A binder for this site on 6-carboxy-5,6,7,8-tetrahydropterin synthase faces a mixed chemical problem: it has to cover greasy leucine, valine and phenylalanine side chains while accommodating the histidines, charges and backbone groups beside them. All structures and binding effects here came from computer prediction, not from measurement.

Target sequence: MTITKIIEFDMGHRIPNHKSQCRNLHGHRYKLELNIEGEVQKEVGRSEEGMVFDFIDVKTLLMNEVHSKCDHAFMFYEKDPVLAVFAKKNKSLKFVSVPFIPTAENISDWIFNILSKKIEIISKKKFHLQGIKLWETPTSSAFISKKN

Starting minibinder, 73 residues: GTMGFASNEERNAQVWWYEDDDGKALAIVFLNDAESADDVVAVDLGDVDASEIDEEILEKIIDAAEEKLAEQQ

The binder initially used mostly its strands. Its Met3, Phe5, Trp16 and Tyr18 lay across the histidine-rich region, while Ile28, Phe30 and Val40 covered a hydrophobic patch including target Phe74, Leu83 and Phe86. Each candidate was compared with the parent sequence, meaning the best design at that point.

With D21E, the modelled complex seemed just as tightly bound. Neither acid at this binder loop position held a steady target contact. Binder Asp38 lost its salt bridge to target Lys89 at no apparent cost, and the swap was not kept.

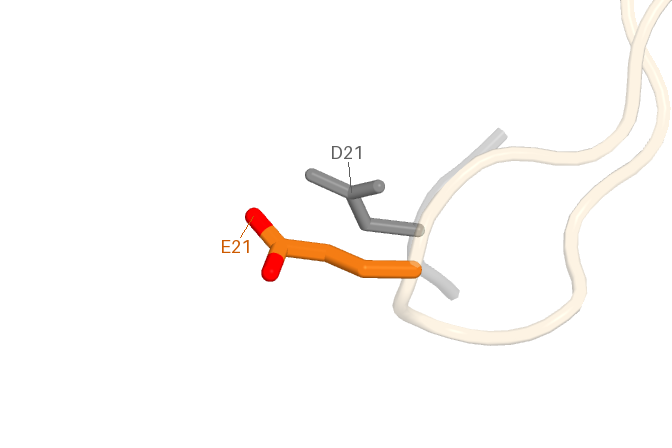
D21E, with the old side chain gray and the new one orange; target residues, blue in other close-ups, are too distant to appear. These views use one predicted model apiece and draw its polar contacts as dashes; some don't hold up in repeat predictions, and the text doesn't count them.

The model suggested that G1S/E35I/V40K severely hindered recognition of the target. The candidate could not be placed reliably. Binder Val40 had rested on target Phe86, so a charge in that greasy spot is my main suspect, though the two peripheral loop swaps were not tested separately.

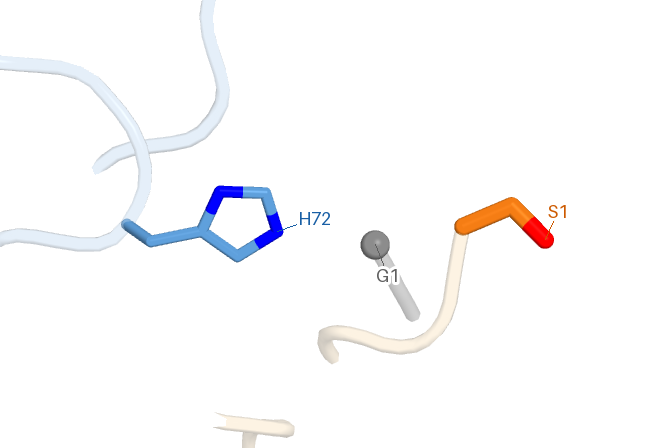
G1S near target His72, with the candidate laid onto the parent's pose.

With W16F, the predicted affinity stayed where it was. In the binder's second strand, the smaller ring retained target Gly12 and Phe74 and traded Ala73 for Met11. Another aromatic apparently sufficed, but the parent sequence kept Trp16.

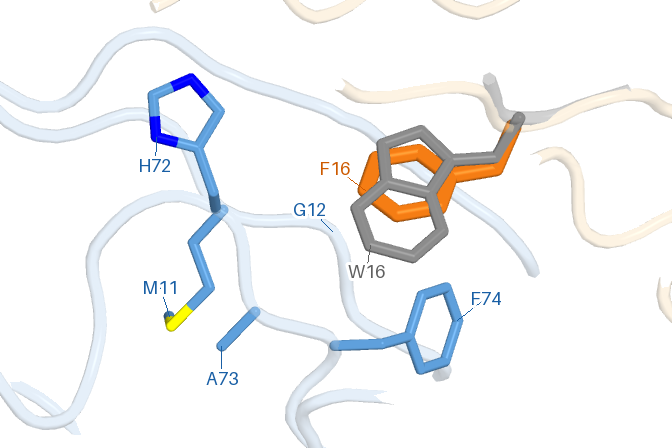
W16F among target Met11, Gly12, His72, Ala73 and Phe74.

Computed binding after E9D was the same. Binder Glu9 had no steady partner, whereas Asp9 formed a salt bridge with target Arg23. Ion pairs on loops often gain little over contact with water, which may explain it.

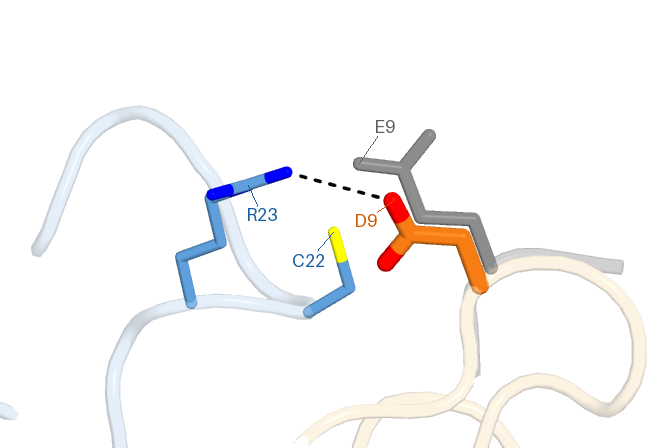
E9D beside target Cys22 and Arg23.

Predicted binding strength for S7M/D33L/A42D seemed level with the parent sequence. Binder Leu33 settled against target Cys22, where the loop's aspartate had only brushed nearby residues. Strand positions 7 and 42 remained marginal, and none of these swaps was retained.

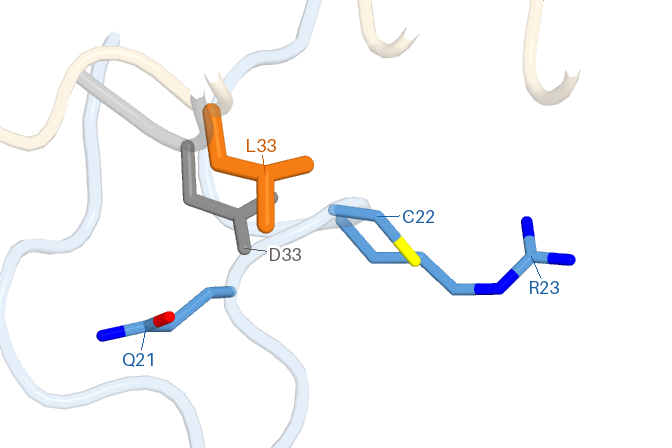
D33L near target Gln21, Cys22 and Arg23.

With F30Y, the modelled complex seemed far more loosely bound. Phe30, in the binder's third strand, had nestled among target Leu25, Phe74 and Leu83, and the tyrosine version found no convincing pose. The only addition was a hydroxyl, so this pocket probably lacked either room or a hydrogen-bond partner for it.

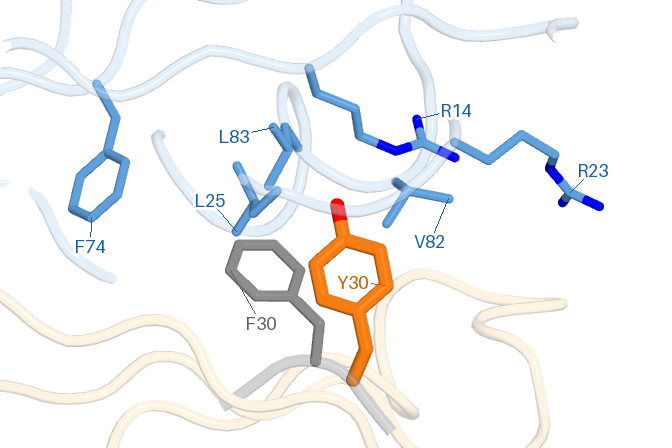
F30Y with target Arg14, Arg23, Leu25, Phe74, Val82 and Leu83.

The model suggested that A34F did not affect recognition. Binder Ala34's backbone hydrogen bond to target Arg14 gave way to ring packing against Arg14, Leu25, Val82 and Leu83. The pose shifted, and binder Phe30 lost target Phe74, so gains and losses may have cancelled.

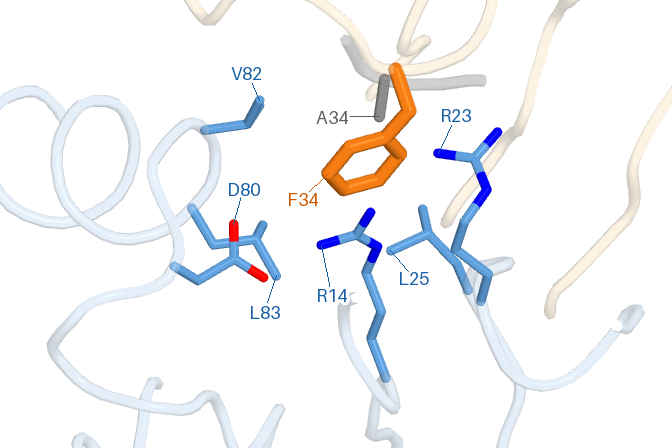
A34F among target residues including Arg14, Leu25, Val82 and Leu83.

With V41F, the predicted affinity rose, and this candidate became the parent sequence. Old and new side chains in the binder's fourth strand both merely grazed target Phe86, so the contacts did not explain the gain.

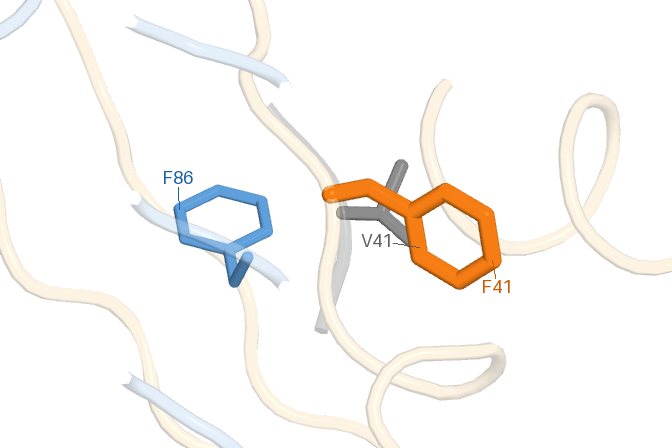
V41F near target Phe86.

Computed binding after A37K was weaker. Binder Ala37 had sat against Val82 and Val85 on a target helix. Lysine retained only Val85, and binder Phe30 lost target Leu83. A long, charged side chain probably kept this loop from seating closely.

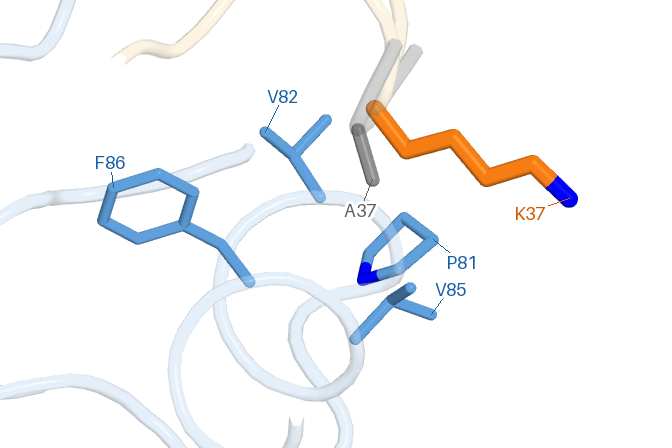
A37K beside target Pro81, Val82, Val85 and Phe86.

Predicted binding strength for E52A seemed level with the parent sequence. This binder loop position had no lasting target contact with or without its charge, and the glutamate stayed.

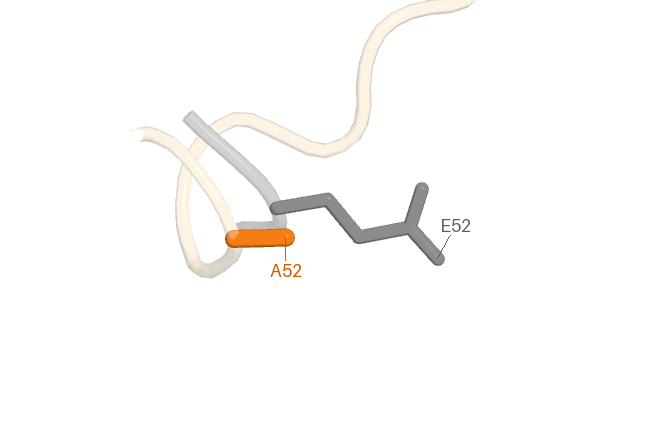
E52A, with no target residue close enough to draw.

With M3R/F30M/D33E, the modelled complex seemed more loosely bound. Binder Arg3 gave up methionine's packing on target Asp10 and His28, Met30 held Leu25 and Leu83 but lost Phe74, and Glu33 let go of Cys22. Each swap shed packing, so any could have contributed.

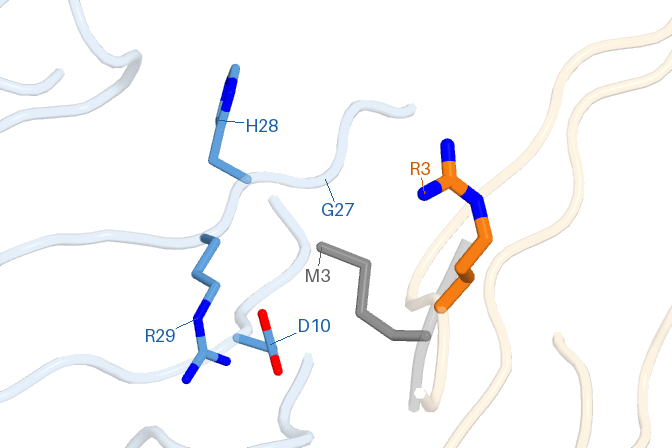
M3R near target Asp10, Gly27, His28 and Arg29.

The model suggested that F5L/E19K/D33I left recognition unchanged. Binder Leu5 leaned on target Leu25 in place of the ring's contacts with Gly12, His26 and Gly27. Binder position 33 moved from target Cys22 to Gln21, while position 19 still only skimmed His72. These looked like even trades and were not kept.

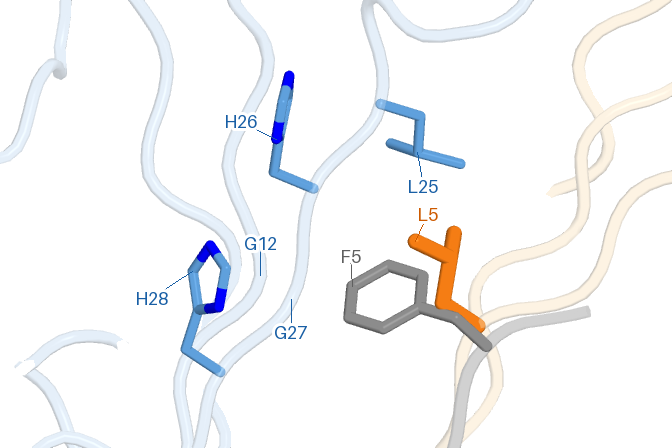
F5L with target Gly12, Leu25, His26, Gly27 and His28.

With T2G/M3Q/D21E, the predicted affinity rose, and all three swaps were carried forward. Binder Gln3 preserved the packing on target Asp10 and His28 and added a hydrogen bond to the His28 backbone. Binder Glu21 now met target His72 and formed a salt bridge with Lys94, while Gly2 had no steady partner. Glutamine plausibly offered methionine's reach with a useful polar tip. D21E alone had been neutral in an earlier background, but its new contacts meant the credit could not be assigned.

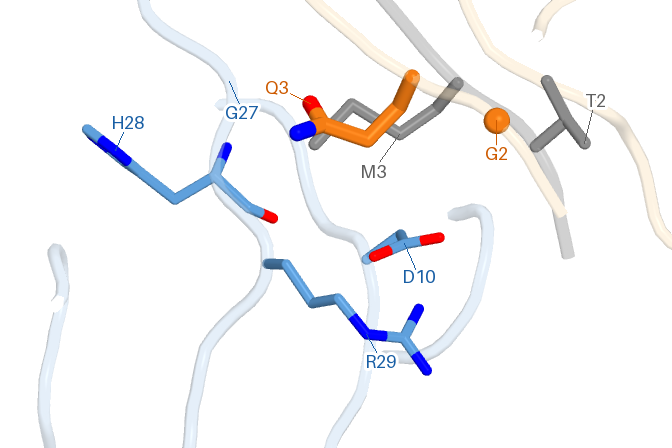
M3Q and T2G near target Asp10, Gly27, His28 and Arg29.

Computed binding after S7D/D20E/V40W was much weaker, and no dependable pose emerged. Binder Ser7 had hydrogen-bonded to the backbone of target Cys22, and Asp20 had hardly reached His72. Tryptophan may have been too bulky for binder Val40's place against target Phe86. This echoed the V40K candidate, though neither isolated that position.

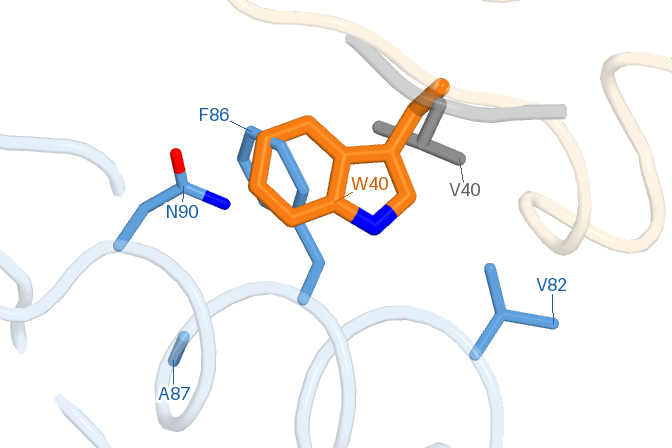
V40W laid onto the parent's pose, near target Val82, Phe86, Ala87 and Asn90.

Predicted binding strength for G1V/Q3M/F5L seemed lower than for the parent sequence. Binder Met3 still packed but lacked the hydrogen bond to target His28, Leu5 exchanged Gly27 for Leu25, and Val1 made no steady contact. Binder Gln14 also lost its bond to the target's Leu25 backbone. Since F5L had been tolerated in another combination, I suspect the loss of glutamine.

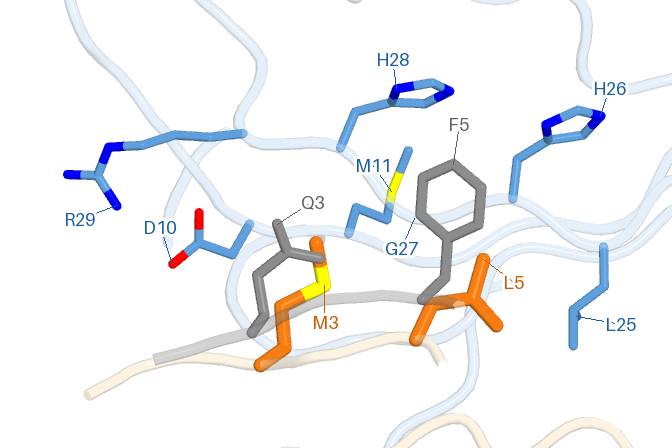
Q3M and F5L near target Asp10, Met11 and Leu25 through Arg29.

With Q3R/L26M/V40L, the modelled complex seemed more loosely bound. Binder Arg3 gained a salt bridge to target Asp10, but lost the His28 hydrogen bond and approached the like-charged Arg29. Those costs may have outweighed the added packing of binder Met26 on target Leu93 and of binder Leu40 on target Val82 and Leu83.

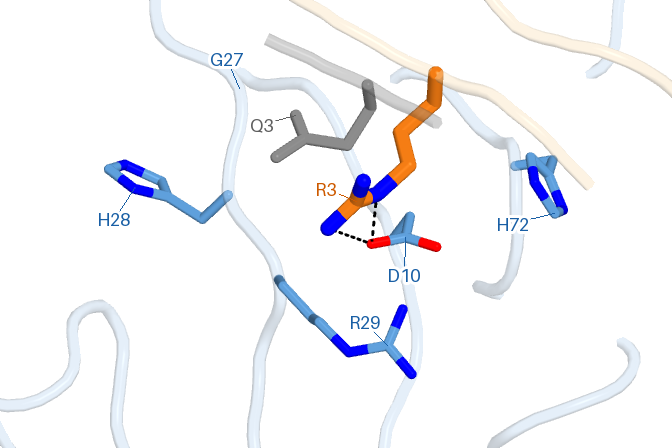
Q3R among target Asp10, Gly27, His28, Arg29 and His72.

The model suggested that W16V/E19T/A42F greatly hindered recognition. Binder Trp16 had spanned target Met11, Gly12, Leu25, Gly27, Ala73 and Phe74, whereas valine reached only Phe74. New packing by binder Thr19 on target His72 and binder Phe42 on target Leu93 did not rescue the candidate. Given the tolerance for phenylalanine at 16, losing a broad aromatic face was the likeliest cause.

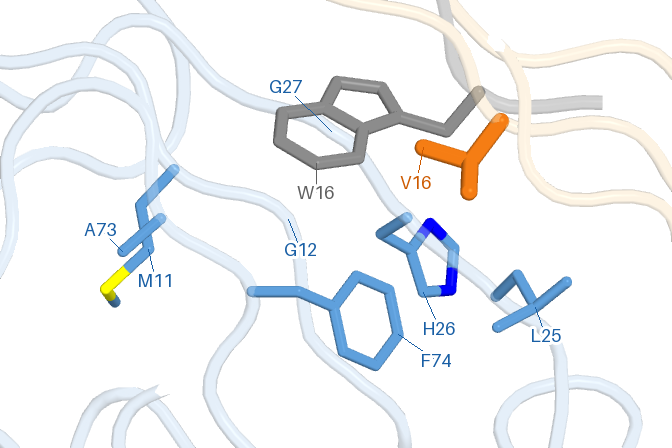
W16V with target residues including Met11, Gly12, Leu25, Ala73 and Phe74.

With Q3V/F5N/A34V, the predicted affinity fell sharply. Binder Val3 lost the hydrogen bond to target His28, Asn5 replaced ring packing with a bond to the Gly27 backbone, and Val34 touched Val82 instead of bonding to Arg14. That last bond had been dispensable in A34F, which points tentatively to the two first-strand swaps.

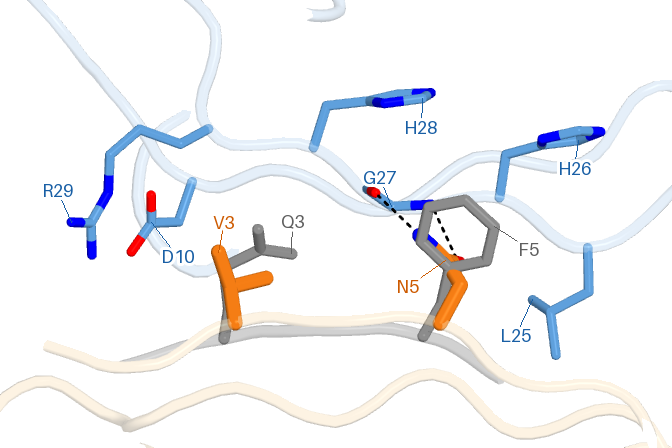
Q3V and F5N beside target Asp10 and Leu25 through Arg29.

Computed binding after L26K/V43L/A50V was stronger, and these swaps were kept. Binder Leu26 had only grazed target Leu93, and none of the new side chains held a steady target contact. Binder Gln3 picked up target Gly27, but the contacts offered no clear explanation.

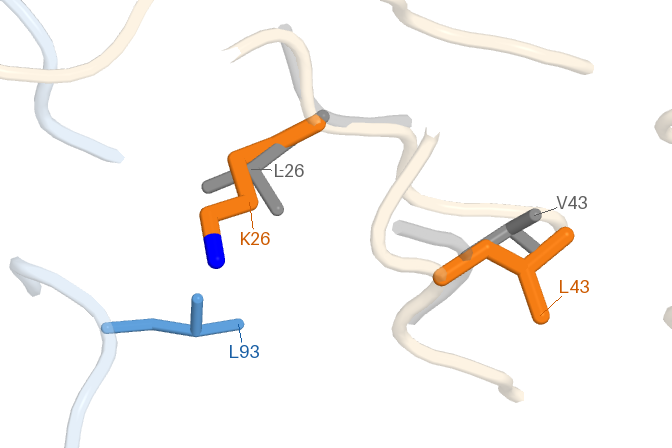
L26K and V43L near target Leu93.

That candidate was the best overall, combining T2G/M3Q/D21E/L26K/V41F/V43L/A50V. Its interface was confidently modelled, and it was predicted to bind far better than the starting design.

Final sequence: GGQGFASNEERNAQVWWYEDEDGKAKAIVFLNDAESADDVFALDLGDVDVSEIDEEILEKIIDAAEEKLAEQQ

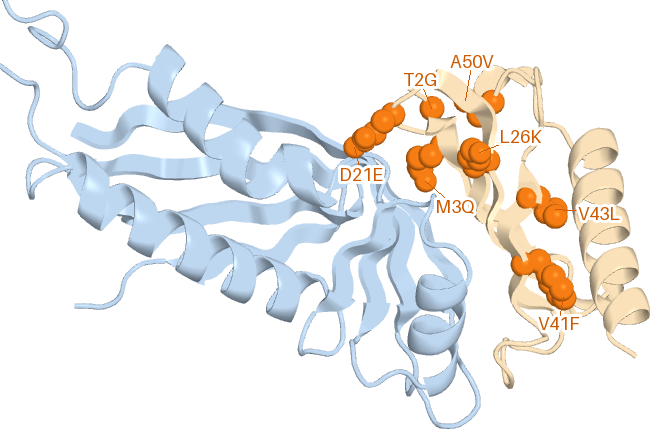
The final complex, with the target pale blue, the binder pale orange and side chains that differ from the start as orange spheres.

For this target, the predictions favor a binder whose strands present a broad aromatic at 16, over target Gly12 and Phe74, and phenylalanine at 30, against target Leu25 and Leu83. They also lean toward a hydrophobic residue at 5 and compact aliphatics, Ile28 and Val40, against target Phe86, although position 28 was never varied. Around that core, they favor binder Gln3 bonding to the target's His28 backbone, Glu21 within reach of target Lys94, and a small residue at 37.

The clearest things to avoid are tyrosine at binder position 30 and lysine at 37. Combined swaps also argue, less directly, against arginine or valine at 3, asparagine at 5, valine at 16, and lysine or tryptophan at 40. Extra contacts alone often brought no predicted benefit, while some gains came from positions that scarcely met the target, so those deserve testing too.